# Substitutions in a minibinder against a winged helix protein

The target is a winged helix DNA-binding domain-containing protein from Actinomycetes.

Target sequence: MSLGAAMGRLDDVVHSPVRFTIMAALSTVDDATYQVLKQELGISYALLSKHAAILEDHGYLKAHKSFLVKKPQTVFTLTPRGRKAFTRHVQALDEIRRGL

Starting binder sequence: DNEKEELSKRLIKIFEKLAKKSDGELKEDFEVLVDLLRNGEAGPEEVLEMYEELKEEYPEEFAKELGQ

Modelled complex:
Amino acid sequence: MSLGAAMGRLDDVVHSPVRFTIMAALSTVDDATYQVLKQELGISYALLSKHAAILEDHGYLKAHKSFLVKKPQTVFTLTPRGRKAFTRHVQALDEIRRGL
Amino acid sequence: DNEKEELSKRLIKIFEKLAKKSDGELKEDFEVLVDLLRNGEAGPEEVLEMYEELKEEYPEEFAKELGQ
């Protein structure tokens, strides 16, 4: 695969320090709350909310309520589309790195 | 239910006032807490836990501006 073909597989939505790291964190767990993601990434709730909304608008992430103890909380998960997009993006980055 | 809704309304007013007294990322974080409560995306219990983390993260701002 050429470097140009690999570059064409990069996803601008995924290719952001914040959004990439949000997706990376969610790829290793089933779900996470605002508090967990803020603690892991060391970012503000506002920055997290802004970038999570971008990911949700593109169909890569979902925010939904959990009612496990009748205590509603927001839980983030990667959609199947988001998980595939993240994997494809990482693969493209690996191909570029190897061709350098 | 009605008690949680009333608590949420009170918390919204409190966080809006705190946002007006705050700057930068802390102000924006208070605005997120307001939005979560208004949109019904999080309950008052979760938002209060998020608020407690902000107090730990910004101890000087809370001690100085918020005096309680």
């Amino acid at each position: 695969m050429s470097l140009g073909a690999a570059m064409g597989r990069l996803d601008d939505v995924v290719h952001s320090p914040v959004r990439f790291t949000i997706m990376a964190a969610l790829s290793t767990v089933d779900d996470a709350t605002y508090q967990v993601l803020k603690q892991e990434l060391g970012i503000s709730y506002a920055l997290l909310s802004k970038h999570a909304a971008i990911l949700e608008d593109h169909g890569y992430l979902k925010a939904h309520k959990s009612f496990l103890v009748k205590k509603p909380q927001t839980v983030f998960t990667l959609t199947p589309r988001g998980r595939k997009a993240f994997t494809r993006h990482v693969q493209a980055l690996d191909e570029i790195r190897r061709g350098l | 239910d009605n008690e949680k809704e009333e608590l949420s309304k009170r918390l919204i007013k409190i966080f809006e006032k705190l946002a007006k007294k705050s700057d930068g990322e802390l102000k924006e974080d208070f605005e997120v807490l307001v939005d979560l409560l208004r949109n019904g995306e999080a309950g008052p219990e979760e938002v209060l836990e998020m608020y407690e983390e902000l107090k730990e993260e910004y101890p000087e701002e809370f001690a100085k501006e918020l005096g309680q």

All structures and outcomes described here are computed predictions, and none has been measured in an experiment.

## Helices 2 and 3 around target Tyr34 and Tyr45

The first candidate combines Lys4Tyr and Met50Phe in the binder, and it underperforms the starting design by a wide margin in silico. Lys4, on helix 1, only grazes target Lys70, whereas Met50, on helix 3, rests against target Tyr34, Gln35 and Tyr45. The variant cannot be placed on the target with confidence. Position 50 is the likelier culprit, though the pair does not isolate it. The starting design remains the incumbent, the best design so far and the base for the next candidate.

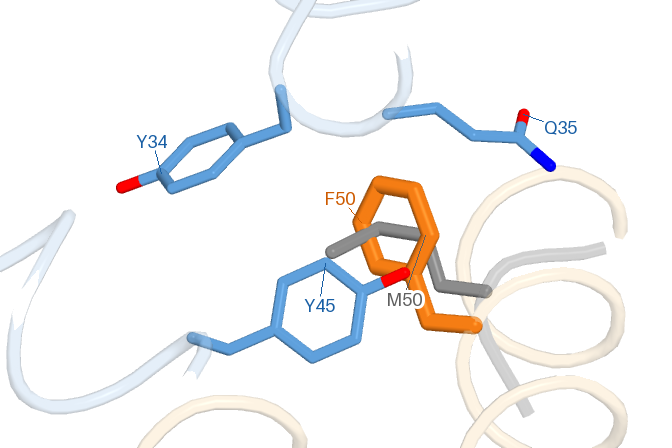
Met50Phe, with the old side chain in gray, the new one in orange, and target Tyr34, Gln35 and Tyr45 in blue. In every panel, a dashed line is a polar contact in that particular model; the discussion ignores those that don't recur across predictions.

With Asp29Ser and Glu57Lys, the binder is far less likely to bind, by the model. Asp29, on helix 2, lies against target Ser44 and Tyr45 and hydrogen-bonds to the backbone of Tyr45 and Ala46. Glu57, on helix 3, forms a salt bridge with target Lys38. No reliable complex emerges once both carboxylates are gone. Serine may be a poorer partner for that backbone and lysine may repel Lys38, so either could be responsible.

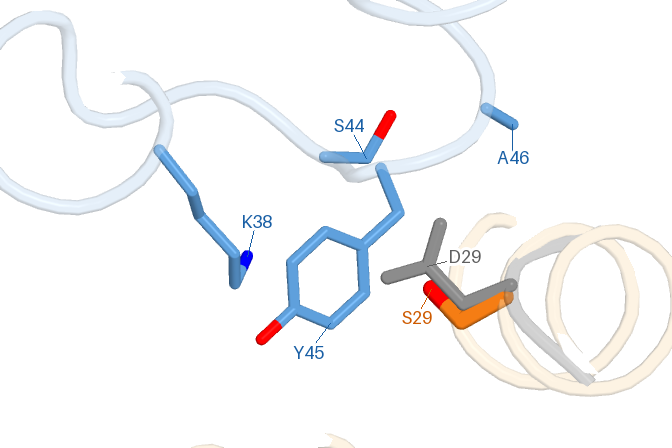
Asp29Ser overlaid on the incumbent's pose, with target Lys38, Ser44, Tyr45 and Ala46.

Met50Ile, made alone, greatly underperforms the incumbent in silico. Methionine's packing against target Tyr34, Gln35 and Tyr45 gives way to an uncertain placement of the whole binder. Isoleucine is hydrophobic and similar in size, so shape is probably the issue: it branches close to the backbone, whereas methionine can bend to fit its neighbors.

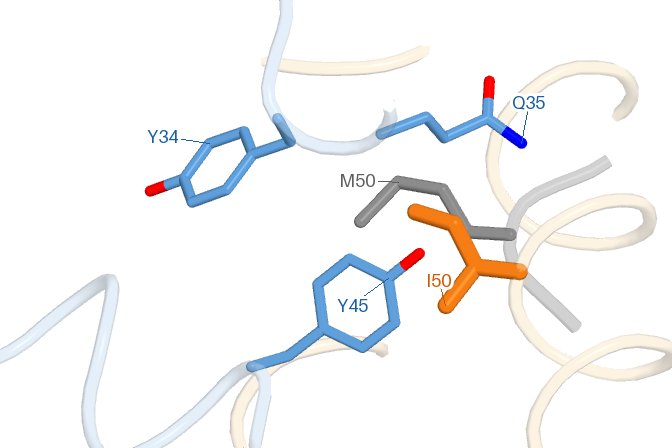
Met50Ile beside target Tyr34, Gln35 and Tyr45.

Leu36Arg, on helix 2, leaves the binder about as likely to bind, by the model, and is not carried forward. Arginine keeps leucine's contact with target Tyr34, presumably through its aliphatic stem, and adds a hydrogen bond to target Thr74. Binder Glu46 also gains packing and a hydrogen bond with Thr74, while the backbone bond between binder Gly43 and target Pro72 disappears. The rearrangement brings no clear net benefit.

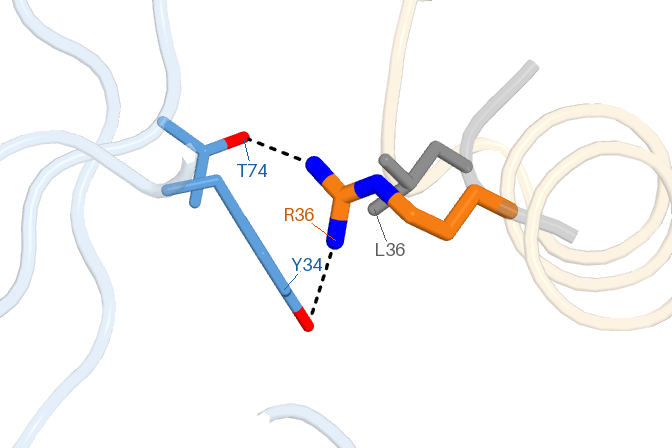
Leu36Arg with target Tyr34 and Thr74.

Pairing Val32Tyr with Glu46His gives a candidate that heavily underperforms in silico. Val32, on helix 2, sits against target Tyr45 and Ala46, and Glu46, on helix 3, lies along target Gln73 and hydrogen-bonds to the backbone of Thr74. The variant has no dependable pose from which to read new contacts. Tyrosine may crowd the space that valine fills, or histidine may be a poor stand-in for the carboxylate, or both.

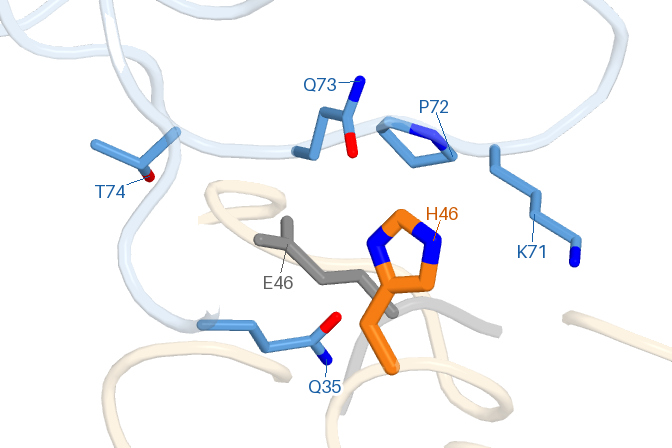
Glu46His among target Gln35, Lys71, Pro72, Gln73 and Thr74.

Asp29Gln by itself makes binding far less likely, by the model. Aspartate bonds to the backbone of target Tyr45 and Ala46, and with glutamine no convincing complex forms. Those target residues begin a helix, where exposed backbone NH groups and the helix dipole generally favor a negative charge. Glutamine is neutral and one methylene longer, so it plausibly misses on both charge and geometry.

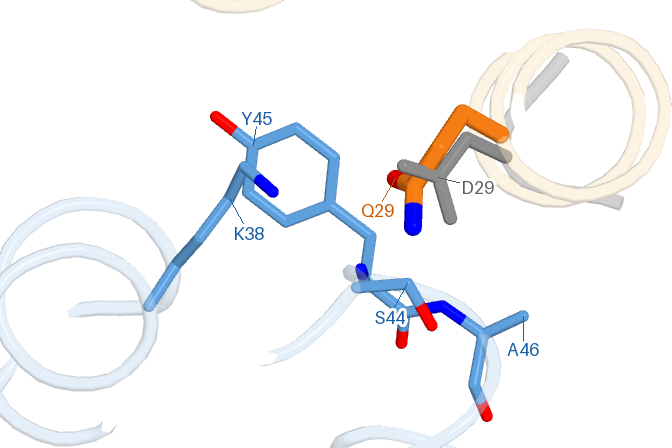
Asp29Gln superposed on the incumbent's pose, near target Lys38, Ser44, Tyr45 and Ala46.

The Val32Ser candidate underperforms the incumbent in silico. Valine covers target Tyr45 and Ala46 with a compact nonpolar surface, while the serine variant finds no well-defined position on the target. A smaller, polar side chain probably leaves that patch poorly covered and puts a hydroxyl where a methyl group fits better.

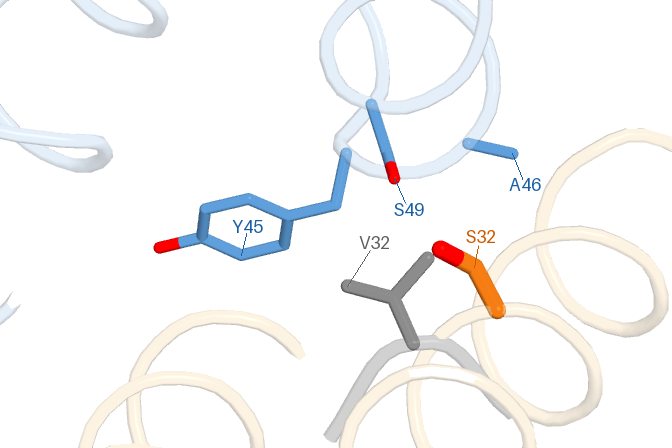
Val32Ser facing target Tyr45, Ala46 and Ser49.

Glu25Asp and Glu46Asp together leave the design much less likely to bind, by the model. In the incumbent, Glu25 on helix 2 leans on target Ser44, and Glu46 reaches target Gln73 and the Thr74 backbone. The variant's docking is too uncertain to interpret. Both substitutions keep the charge and remove a methylene, which suggests a problem of reach or of aspartate's lower helix propensity, at one position or both.

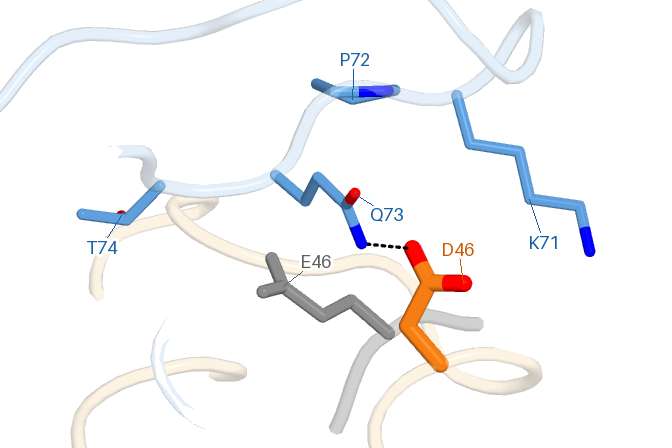
Glu46Asp alongside target Lys71, Pro72, Gln73 and Thr74.

Asp29Pro underperforms severely in silico. The binder loses its defined pose, along with the carboxylate that engages the backbone of target Tyr45 and Ala46. Proline's side chain cannot accept those hydrogen bonds, and it may also distort helix 2.

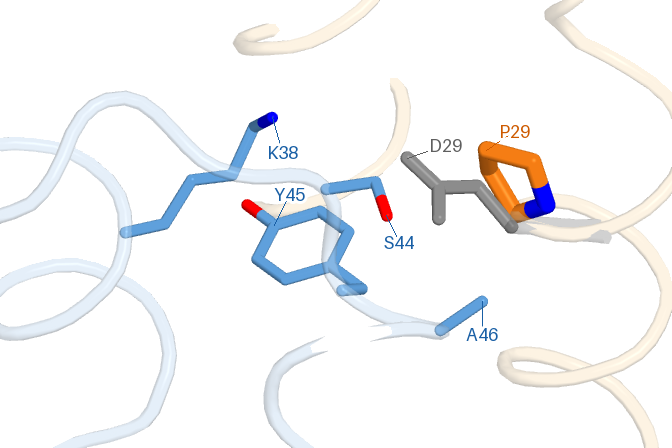
Asp29Pro laid over the incumbent's pose, with target Lys38, Ser44, Tyr45 and Ala46.

## The loop near target Lys65 and its flanking helices

Glu41Ile, in the loop between helices 2 and 3, outperforms the starting design in silico and becomes the incumbent. Residue 41 keeps its backbone hydrogen bond to target Thr74 and adds one to target Lys65. Binder Glu46 gains packing and a hydrogen bond with Thr74, and binder Gly43 loses its backbone bond to target Pro72. Since residue 41 interacts through its main chain, the branched isoleucine may help by shaping the loop. The same shifts at Glu46 and Gly43 accompany Leu36Arg without benefit, so they are unlikely to be the whole explanation.

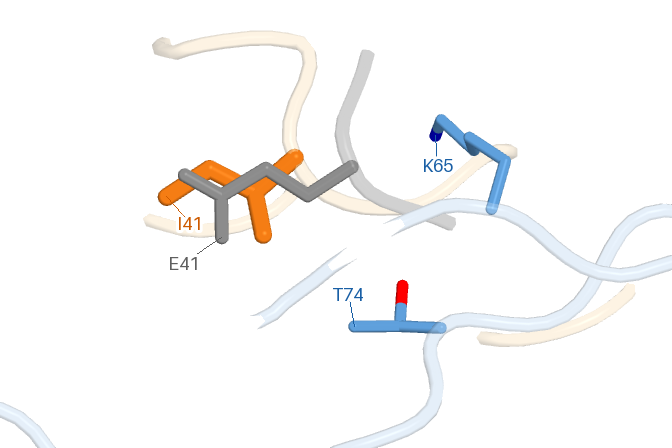
Glu41Ile with target Lys65 and Thr74.

Adding Glu28Val to this incumbent makes it far less likely to bind, by the model. Glu28, on helix 2, only brushes target Ala46, yet the valine variant cannot be docked reliably. The contacts do not explain so large an effect, although valine's modest helix propensity could matter next to binder Asp29.

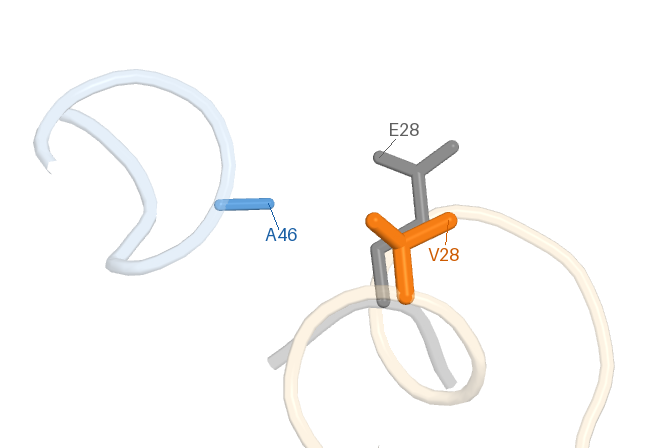
Glu28Val near target Ala46.

A candidate carrying Asp29Tyr underperforms by a large margin in silico. An aromatic ring replaces the small carboxylate at the backbone of target Tyr45 and Ala46, and no trustworthy pose results. Bulk may contribute, but serine, glutamine, proline and tyrosine differ widely in size. What they share is the loss of aspartate's charge and hydrogen-bonding geometry, which is the simplest reading.

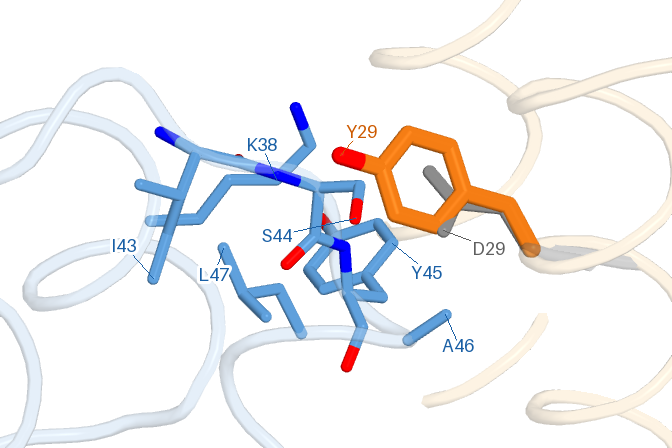
Asp29Tyr overlaid on the incumbent's pose, amid target Lys38, Ile43, Ser44, Tyr45, Ala46 and Leu47.

With Gly40Asp and Glu53Asp, the binder is more likely to bind, by the model, and both substitutions join Ile41 in the incumbent. Loop residue 40 makes only marginal contact with target Lys65, before and after. On helix 3, residue 53 keeps its hydrogen bond to target Tyr45 and trades target Gln39 for Gln35. The shorter acid may fit that site better, or Asp40 may benefit from the nearby lysine's charge. Neither is tested alone, so the gain belongs to the pair.

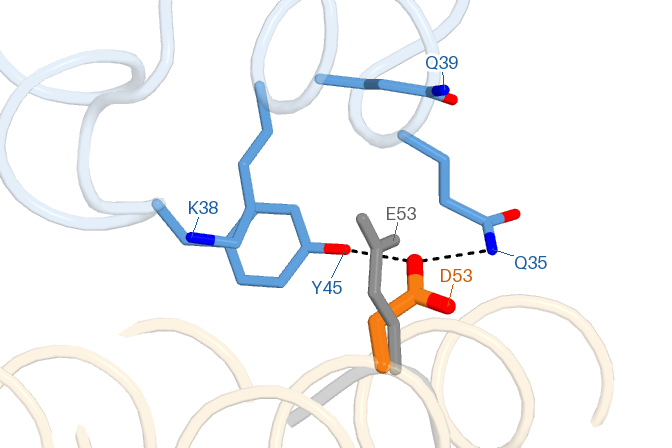
Glu53Asp among target Gln35, Lys38, Gln39 and Tyr45.

## Helix 3 along target Gln35 and Lys71

The combination of Glu46Asp and Glu49Lys underperforms the new incumbent in silico. Asp46 still touches target Gln73 and bonds to the Thr74 backbone, but it loses glutamate's packing and additional hydrogen bond with Thr74. Lys49 gives up the salt bridge to target Lys71 and merely skims target Gln35. Shorter reach and reversed charge are both plausible costs, and their shares cannot be separated.

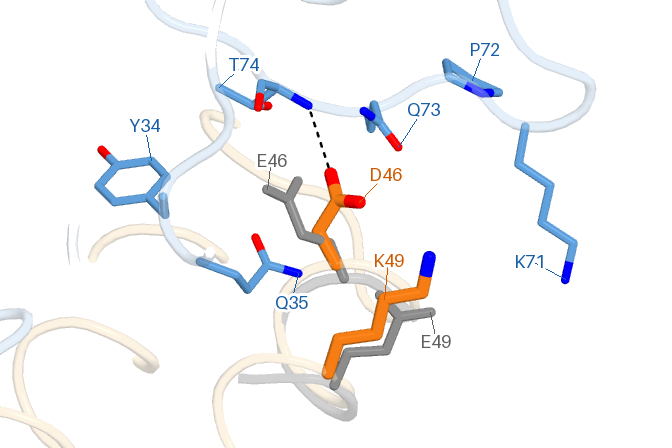
Glu46Asp and Glu49Lys with target Tyr34, Gln35, Lys71, Pro72, Gln73 and Thr74.

Met50Trp yields a design far less likely to bind, by the model. Tryptophan meets the same target residues as methionine, namely Tyr34, Gln35 and Tyr45. Elsewhere, however, binder Val32 loses its packing with target Ser49, and binder Glu46 its packing with target Thr74. The large ring may prop the surfaces apart. Together with the isoleucine and phenylalanine candidates, this suggests that the site suits a slender, flexible side chain.

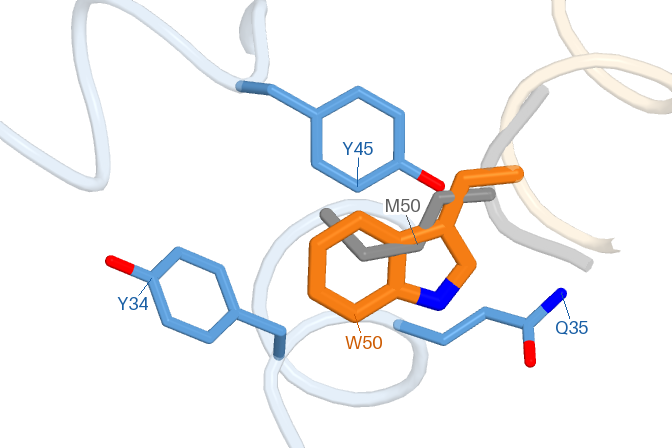
Met50Trp against target Tyr34, Gln35 and Tyr45.

## The loops at either end of helix 2

Ile41Gln underperforms the incumbent in silico. In this background, both residues make the same backbone hydrogen bond to target Thr74, so the contacts do not account for the difference. Isoleucine has now come out ahead of both glutamate and glutamine, which fits a preference for a branched, nonpolar residue better than a simple benefit from removing charge.

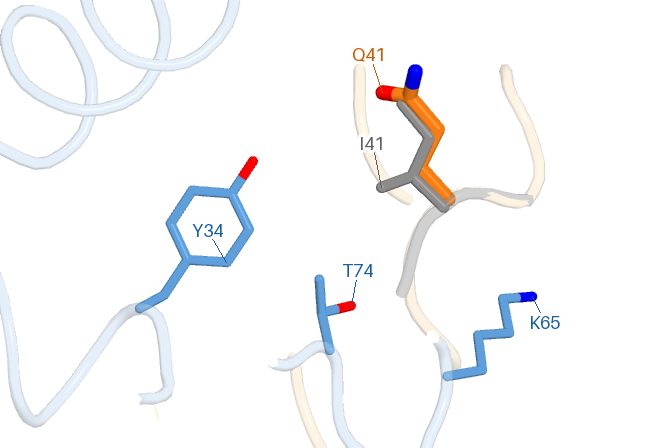
Ile41Gln near target Tyr34, Lys65 and Thr74.

Ser22Ala, in the loop before helix 2, performs on a par with the incumbent in silico and is not kept. Neither serine nor alanine has a persistent contact with the target, so the hydroxyl probably matters little to the interface.

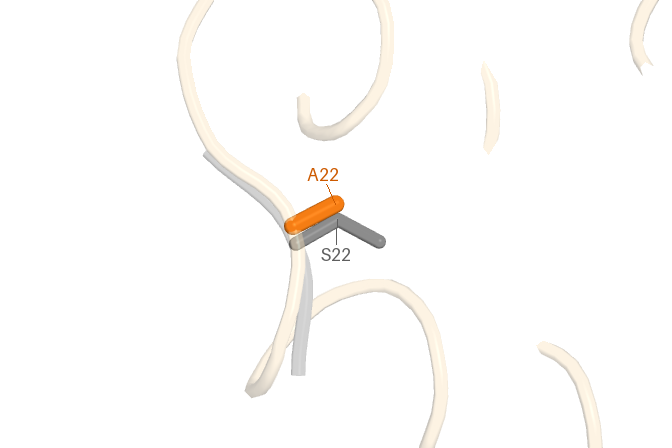
Ser22Ala, with no target residue close enough to be drawn.

## What the target wants from a binder

The best design carries Gly40Asp, Glu41Ile and Glu53Asp, and it far outperforms the starting design in silico.

Final binder sequence: DNEKEELSKRLIKIFEKLAKKSDGELKEDFEVLVDLLRNDIAGPEEVLEMYEDLKEEYPEEFAKELGQ

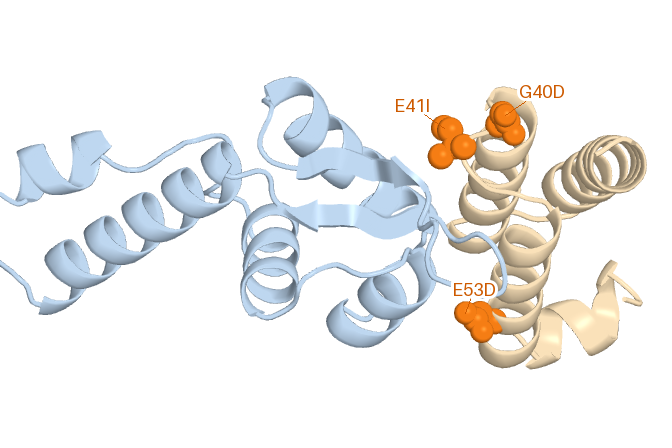
The final complex, with the target in pale blue, the binder in pale orange, and the side chains that differ from the start as orange spheres.

The confidently predicted interface centers on target Tyr45. On binder helix 2, the predictions most clearly favor aspartate at 29, where it appears to cap the target helix at Tyr45 and Ala46. They also favor a compact nonpolar residue at 32, where valine covers target Tyr45, Ala46 and Ser49. Binder Glu25 and Leu36 flank these, against target Ser44 and Tyr34 respectively, and position 36 accepts arginine as well.

On helix 3, the predictions favor flexible methionine at 50, fitted against target Tyr34, Gln35 and Tyr45, with binder Leu54 also resting on Tyr45. Acidic residues surround this core: Glu46 reaches target Gln73 and Thr74, Asp53 bonds to target Gln35 and Tyr45, and Glu49 and Glu57 pair with target Lys71 and Lys38. The support for these acids, as for Asp40, comes only from paired substitutions. In the binder's loop, isoleucine is preferred at 41, whose backbone holds target Thr74.

The predictions argue against replacing Asp29, putting branched or aromatic residues at 50, making 32 small and polar, or placing valine at 28. With less certainty, they also argue against shortening Glu46 or setting positive charges opposite the target's lysines.